The binder covers a stretch of β-strands and their flanking loops on the ribosome-associated translation inhibitor RaiA from Eisenbacteria bacterium. The strands offer aromatic and aliphatic side chains, and the loops add charged ones. Every structure and binding outcome described here is computed rather than measured.

Target sequence: MEITISSRKFKLDPELRDHAEKRISKFTRYLEPIQEAHLVLAQEKYRQIAEISIRAAGMDLVSREQTTDMASSIDRVCDRVERQIKKVAARMKTRKSATKTIPAGSLVAEDDLHDLEVEEEFAPVVVRTNRYVKELLTVEDAINHLRDRDWDFLMFQNSRSGKVAVVYHRDDGNFGLVEPE

Starting 72-residue minibinder: SPDYEIFTKEQIAQLLDAFQRLLDIDPELREALQDRLEYIRSSDLSVEEYSEDIHIFAMRIQAIIRARRRRQ

Modelled complex:
């Protein structure tokens, strides 16, 4: 597991960095493999913000906490992620093998095979956290990318406007398009 | 070595505006993410840092929409 800790607009206390690293390193007790864990720490006026993103076995987990104290924000976000990981791991234990093979370390515990959350595995590891298509697309092409990849959200360059836009799965089974002004 | 696409300044502005418009029409995303979006938009970041934050924000949107759909 590769752990990256980024602090923005402030100098991170080495003791606090070591604390955060120790907390994150223990996530592998509940879930393997975890490929990357990124902790982004930010300080804004009266808010201390801690955000974790984890890439593991075709799944992405993201969580954020904020308080008036950075140590508290780190502890809260780590606690939240730990609960999420335990829930995923518990679900993997109850999964029945109607499927042929369950990859070791898969985070997806549903009946779907391989990250059938589909957020990450269909895209290569390098691009799995990328919900962006670089090529100019029509809206119809962007919707097809969502369907073909079983994604729920996509950023793309709209060929009609020349601007970046987003498409997403609506609750009603239709697709939504959101464009910048 | 970032694994993310690095956006131009113009693309960053477009994406942050599109994210705000999405949150304006989706109460669940707004409740979960409005404070984070306000933080990003008020920050004075490099294009690399903005791009990283945008990709992380996109992952959070994807996760919320996916979880919402699975509960249906």
């Amino acid at each position: 597991m590769e752990i990256t800790i980024s602090s923005r607009k402030f100098k991170l206390d080495p003791e606090l960095r070591d604390h955060a690293e120790k907390r994150i390193s223990k996530f592998t007790r509940y879930l393997e493999p975890i490929q990357e864990a990124h902790l982004v720490l930010a300080q804004e006026k009266y808010r201390q913000i801690a955000e974790i993103s984890i890439r593991a076995a075709g799944m992405d987990l993201v969580s954020r906490e904020q308080t008036t104290d950075m140590a508290s924000s780190i502890d809260r976000v780590c606690d939240r992620v730990e609960r999420q990981i335990k829930k995923v791991a518990a679900r993997m234990k109850t999964r029945k093998s109607a499927t042929k093979t369950i990859p070791a370390g898969s985070l997806v515990a549903e009946d779907d095979l391989h990250d059938l959350e589909v957020e990450e595995e269909f895209a290569p590891v390098v691009v799995r956290t990328n919900r962006y298509v670089k090529e100019l697309l029509t809206v119809e092409d962007a919707i097809n990318h969502l369907r073909d990849r079983d994604w729920d959200f996509l950023m793309f360059q709209n060929s009609r406007s020349g601007k970046v836009a987003v498409v997403y799965h609506r609750d009603d089974g239709n697709f939504g398009l959101v464009e910048p002004e | 070595s970032p694994d993310y696409e690095i956006f131009t300044k113009e693309q960053i502005a477009q994406l942050l505006d599109a994210f705000q418009r999405l949150l304006d029409i989706d109460p669940e995303l707004r409740e979960a993410l409005q404070d984070r979006l306000e933080y990003i938009r008020s920050s004075d970041l490099s294009v690399e840092e903005y791009s990283e934050d945008i990709h992380i924000f996109a992952m959070r949107i994807q996760a919320i929409i996916r979880a919402r759909r699975r509960r249906q």

Binder helix 1 lies against target M155, V164, V166 and V178, while helix 3 reaches target F153 and D152. Each variant is made from the template, the best design so far. Changes always refer to the binder, and target residues are marked as such.

The first variant is L15W+R36N+R60K+R69N. L15 rests on target M155 and V164, R36 and R60 pair with target E51, and R69 pairs with target D152. Predicted affinity is lower. W15 reaches additional residues, including target Y132 and F156, but the binder shifts and those salt bridges disappear, which may outweigh the added packing.

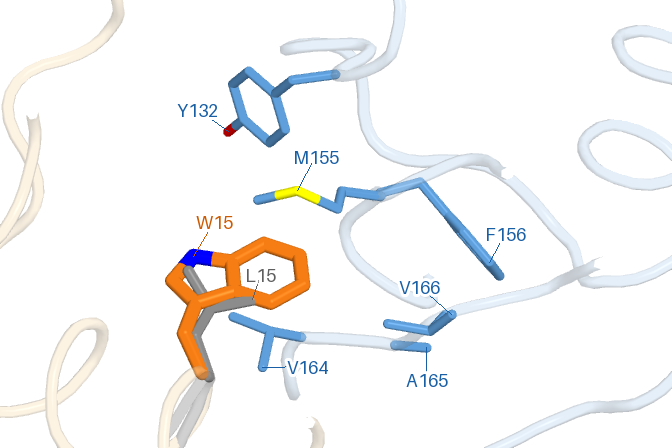
L15W, with the old side chain gray, the new one orange, and target residues including Y132, M155 and F156 blue. These views use one predicted model apiece and draw its polar contacts as dashes; a bond that most other predictions lack is treated as absent in the text.

L15F+I25L again replaces the leucine on target M155 and V164, along with I25, which grazes target Y168 and V178. This variant is a better predicted binder and becomes the template. F15 keeps the leucine's partners and adds target Y132 and V166, while L25 remains marginal. The phenyl ring probably fills this hydrophobic patch more fully, although neither change is tested alone.

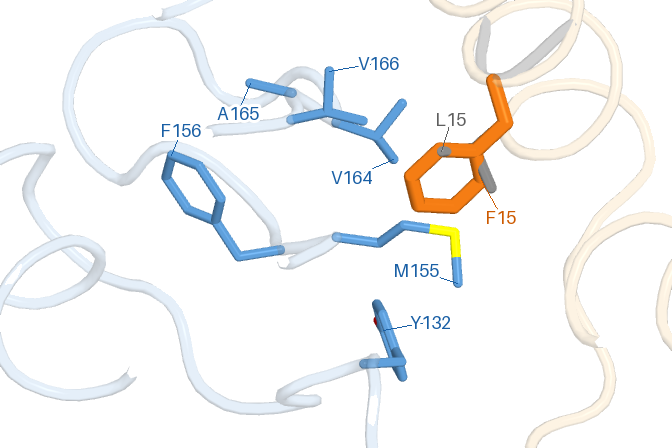
L15F among target Y132, M155, V164 and V166.

In F7A+D17Q+L22Y+E49D, the original F7 touches target Y132, D17 meets target P180 and E181, and L22 sits on target Y168 and V178; E49 has no stable partner. Predicted affinity is much lower, and the binder cannot be placed reliably. Removing one ring and crowding a leucine site with another could both contribute.

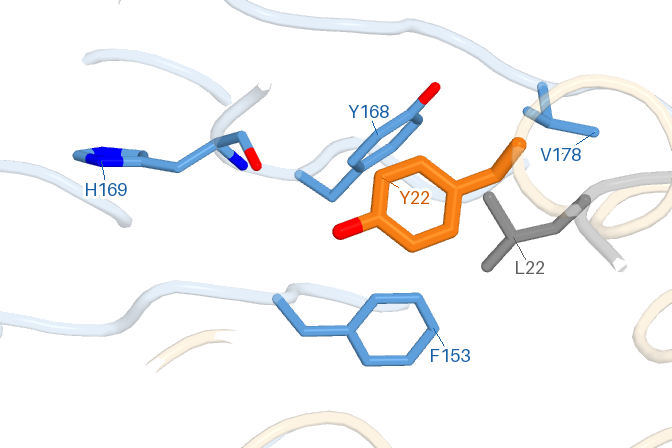
L22Y, overlaid on the template's pose, near target F153, Y168 and V178.

Next comes E5W+Q11S+E52F. E5 touches target Y132 and pairs with target K134, Q11 lies on target V164, and E52 is unengaged in this template. The variant is far inferior by the score. With no dependable model of the complex, lost charge pairing and reduced packing by the short serine are only possibilities.

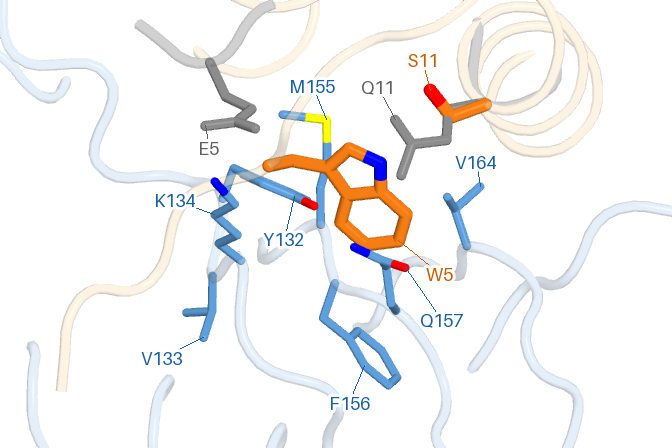
E5W+Q11S on the template's pose, near target Y132, K134 and V164.

Y4F+M59N+R60F alters a tyrosine that brushes target T129, a methionine against target R131, and an arginine that now lacks a lasting contact. Predicted affinity is higher, and all three changes are carried forward. The binder shifts and N59 hydrogen-bonds to target R131, while F4 and F60 make little contact. An amide may suit the charged arginine better than methionine does, but its contribution is not isolated.

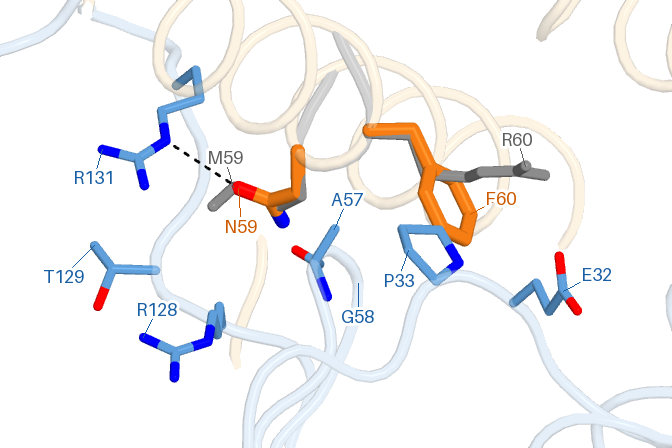
M59N+R60F with target A57, T129 and R131 among the residues drawn.

Consider Q14H+D17E+D44P. Q14 and D17 hydrogen-bond to the backbone of target V164 and E181, respectively, and D44 has no regular partner. The combination is expected to reduce affinity sharply. E17 keeps its bond and P44 gains one to target K9, but H14 retains only packing, and N59 loses its bond to target R131. A plausible cause is that histidine cannot reproduce the reach and geometry of the glutamine amide.

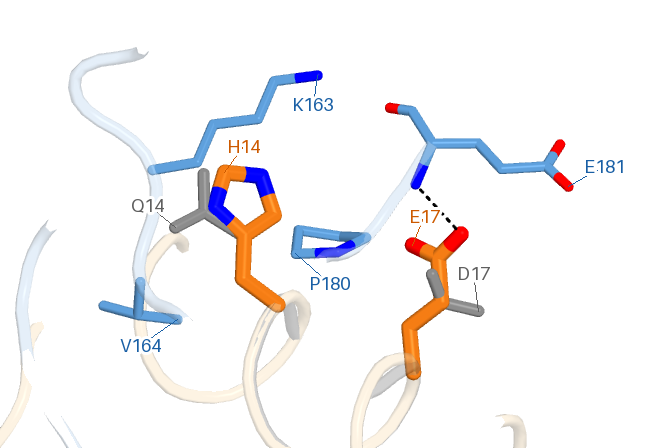
Q14H+D17E beside target K163, V164, P180 and E181.

In D3N+E5Y+A18V+Y39M, the outgoing E5 touches target Y132, and A18 only skims target V178, E179 and P180. D3 and Y39 make no persistent contact. The result is superior by the score and becomes the template. In an adjusted pose, V18 packs against all three of the alanine's neighbours plus target V166, and Y5 lies on target Y132 and K134. N3 and M39 remain unengaged, so fuller packing at positions 5 and 18 is the likeliest explanation.

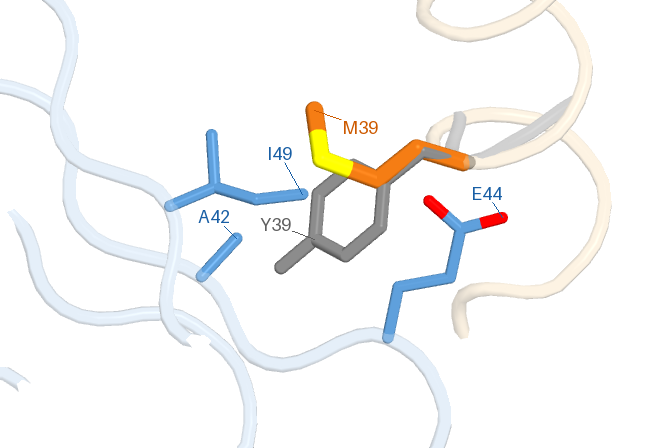
Y39M with target A42, E44 and I49.

R21H+A58F replaces an arginine paired with target E181 and an alanine set against target R131, F153 and M155. This is a much poorer predicted binder. H21 loses the salt bridge, and although F58 reaches target L154 and V166, the binder moves and its F19, I54 and Q62 each lose an interaction. The large ring may wedge the surfaces apart.

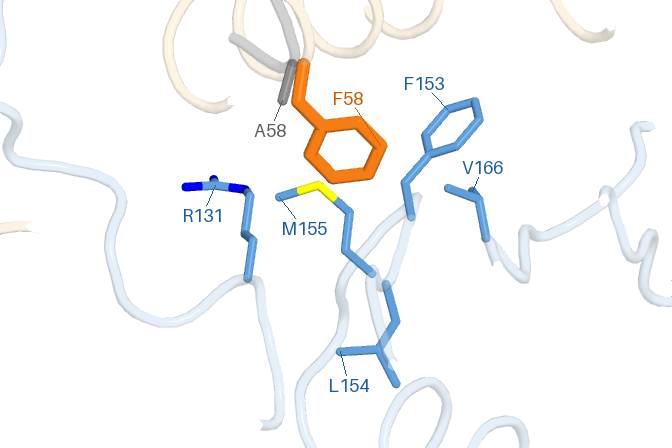
A58F among target R131, F153, L154, M155 and V166.

A58K+F60M changes the same alanine, together with F60, which now rests on target V62. Predicted affinity is far lower. K58 lies against target F153 and M155, M60 has no settled contact, and binder R21 and N59 lose polar interactions as the pose moves. Putting a long, charged side chain on a nonpolar patch is probably costly.

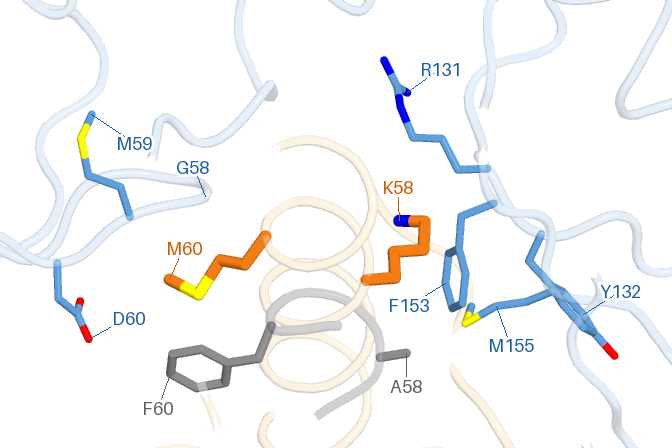
A58K+F60M with target residues including R131, F153 and M155.

Q11S+A58F shortens the glutamine on target V164 and enlarges the alanine facing target F153 and M155. By the score it is greatly inferior, and no reliable binding arrangement emerges. All the replacements of A58 are consistent with limited room there, though each comes with another change.

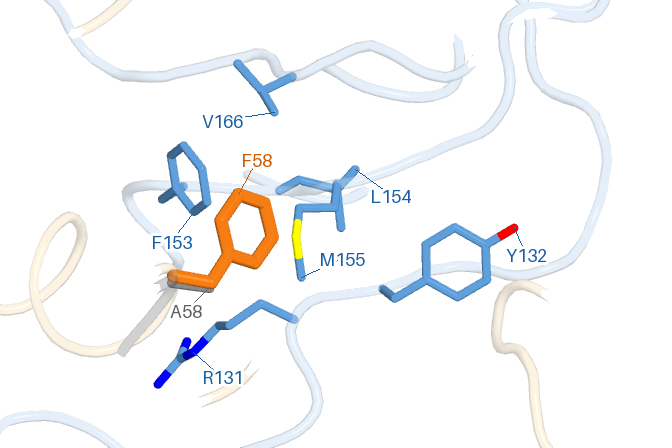
A58F on the template's pose, near target R131, F153 and M155.

N59Q+F60R+Q62M+R71E lies wholly in helix 3. N59 hydrogen-bonds to target T129 and R131, F60 touches target V62, Q62 bonds to target D152 and F153, and R71 is unengaged. These changes are expected to reduce affinity substantially. R60 gains a salt bridge to target E51 but sits near the like charge of target R64, and Q59 scarcely reaches the target. M62 still packs but cannot replace the amide's hydrogen bonds. Loss of this polar network is the likely cause.

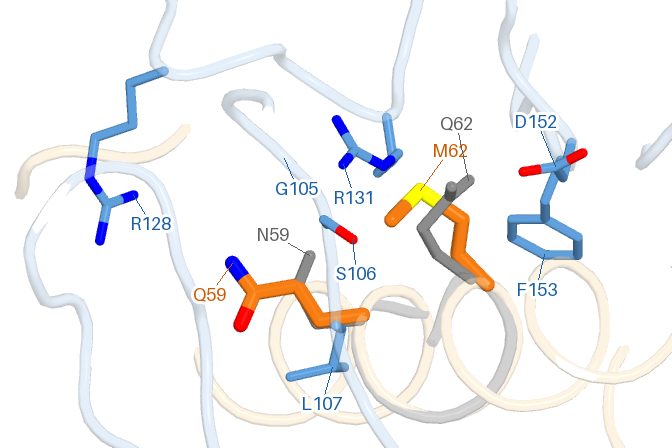
N59Q+Q62M near target R128, R131, D152 and F153.

F7R+F15I+R21E+E52D replaces two rings that touch target Y132, as well as the partners of target E181 and R8. The variant is a far poorer predicted binder, with no trustworthy pose. It presumably suffers from lost aromatic packing and from placing E21 near the acidic end of the target.

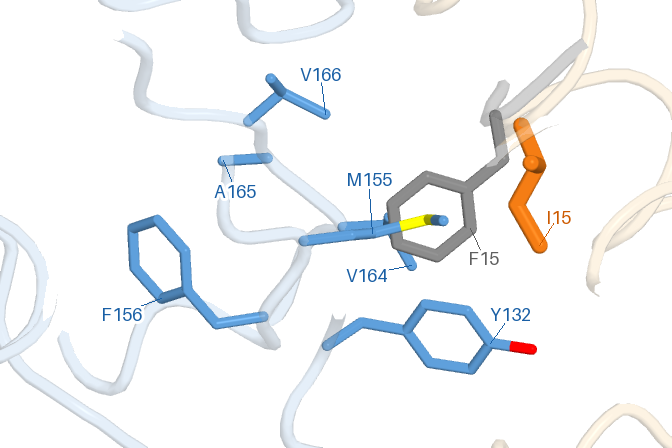
F15I among target Y132, M155, V164 and V166.

With Q11T+E31K+N59Q, the affected contacts are those of Q11 with target V164 and of N59 with target T129 and R131; E31 has none that persist. Predicted affinity is much lower, and the binder's position is uncertain. N59Q is common to two unfavourable variants, suggesting that amide length matters without establishing it.

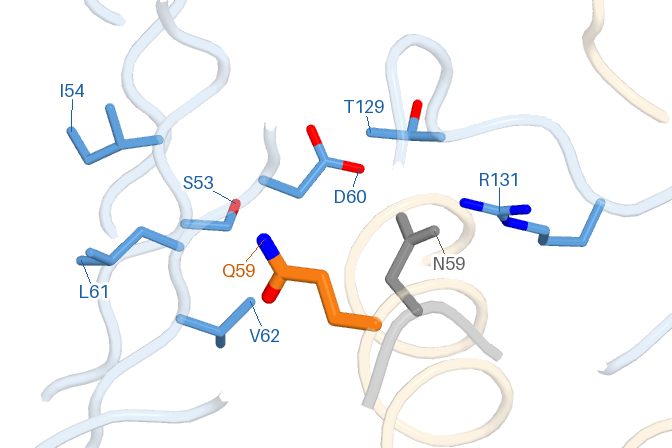
N59Q on the template's pose, with target residues including T129 and R131.

F15Y+E49L adds a hydroxyl to the ring lying on target Y132, M155, V164 and V166, and replaces a glutamate touching target R8. A large reduction in affinity is expected. The model gives no secure placement, but burying a hydroxyl without a partner would be unfavourable, as might removing an acid beside the arginine.

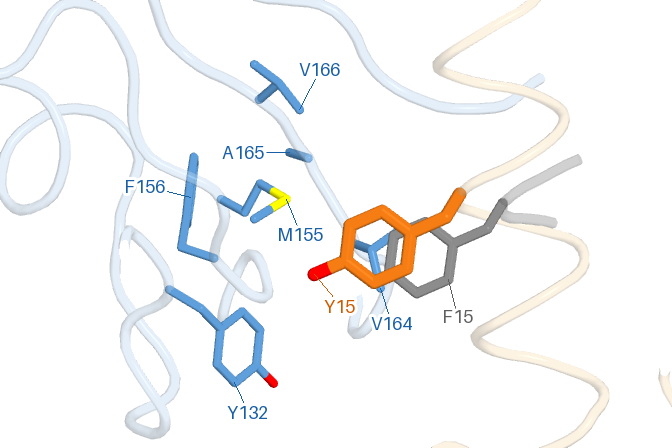
F15Y among target Y132, M155, V164 and V166.

In R66L+R69K, both original arginines pair with target D152. R66 also engages target D150, and R69 hydrogen-bonds to target H169. The variant is a poorer predicted binder. K69 preserves a salt bridge but loses the histidine contact, and L66 hardly meets the target. This acidic loop appears to favour arginine's combination of charge and multiple hydrogen-bond donors.

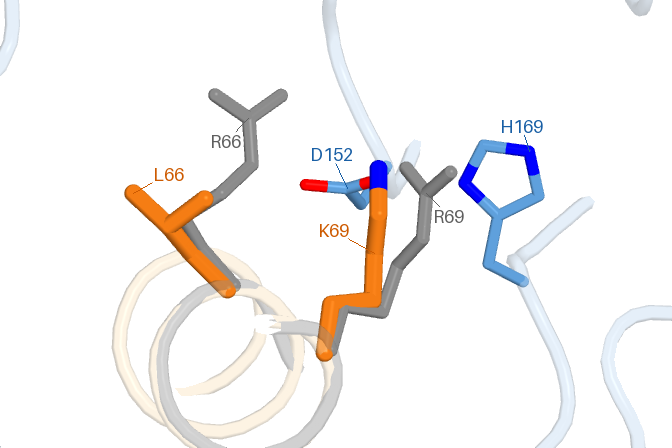
R66L+R69K beside target D152 and H169.

R21L+L25Y+R68E changes the arginine paired with target E181, a leucine at the edge of target V178, and an arginine against target D171. It is far inferior by the score and yields no convincing complex. Removing one positive charge and reversing another, both beside target acids, probably spoils the electrostatic match.

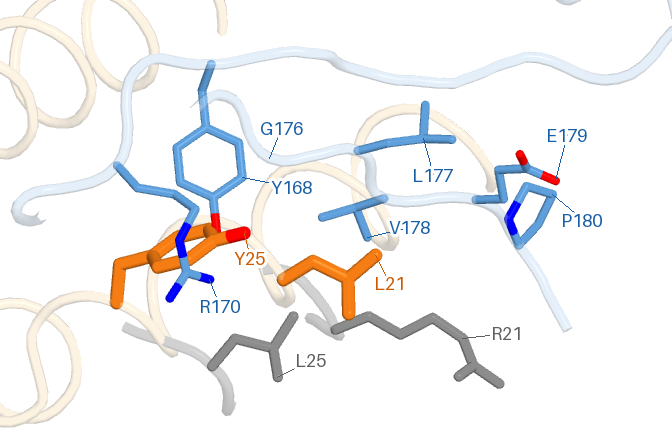
R21L+L25Y on the template's pose, near target Y168, V178 and P180.

M39L+I65R alters an unengaged methionine and an isoleucine that rests on target D152, Y168 and H169. Predicted affinity is far lower. L39 stays unengaged, while R65 keeps contact with target Y168 and bonds to the backbone of target H169. The binder shifts, however, and its F19, L22 and I54 each lose hydrophobic packing. Accommodating the arginine may disturb the wider interface.

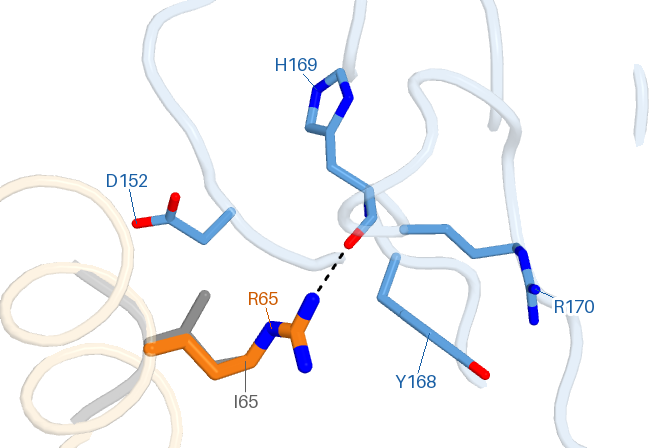
I65R beside target D152, Y168, H169 and R170.

The best design overall combines L15F+I25L, Y4F+M59N+R60F and D3N+E5Y+A18V+Y39M. Its predicted affinity is much higher than that of the starting design, and its interface is modelled with confidence.

Final sequence: SPNFYIFTKEQIAQFLDVFQRLLDLDPELREALQDRLEMIRSSDLSVEEYSEDIHIFANFIQAIIRARRRRQ

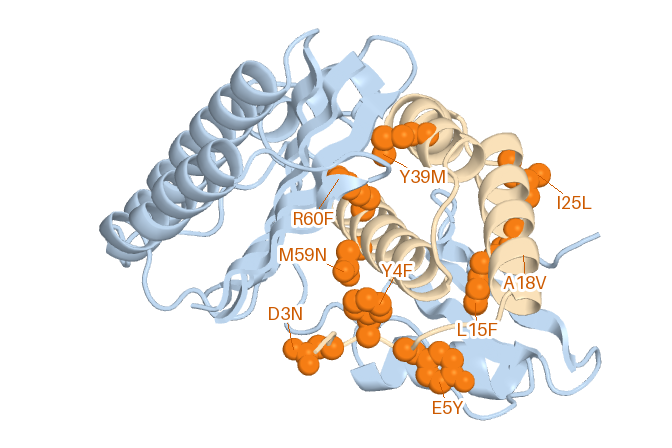
The final complex, with the target pale blue, the binder pale orange and the side chains that differ from the start as orange spheres.

For this target, the predictions favour a closely fitted hydrophobic centre. Binder F15, V18, F19 and L22 cover the strands, the aromatic Y5 and F7 meet target Y132, and helix 3 contributes a small A58 and an aliphatic I65. Around this centre they favour hydrogen-bonding amides at binder Q14, N59 and Q62, with Q11 retained against target V164. Binder arginines 21, 66, 68 and 69 complement the acidic target residues E181, D150, D152 and D171.

Because the changes come in groups, these preferences remain inferences. The predictions argue against bulk at binder position 58, a charge at 65, isoleucine, tyrosine or tryptophan in place of F15, and removal of the bonding amides or the arginines facing acids. They favour added contacts chiefly when the existing packing and polar bonds survive.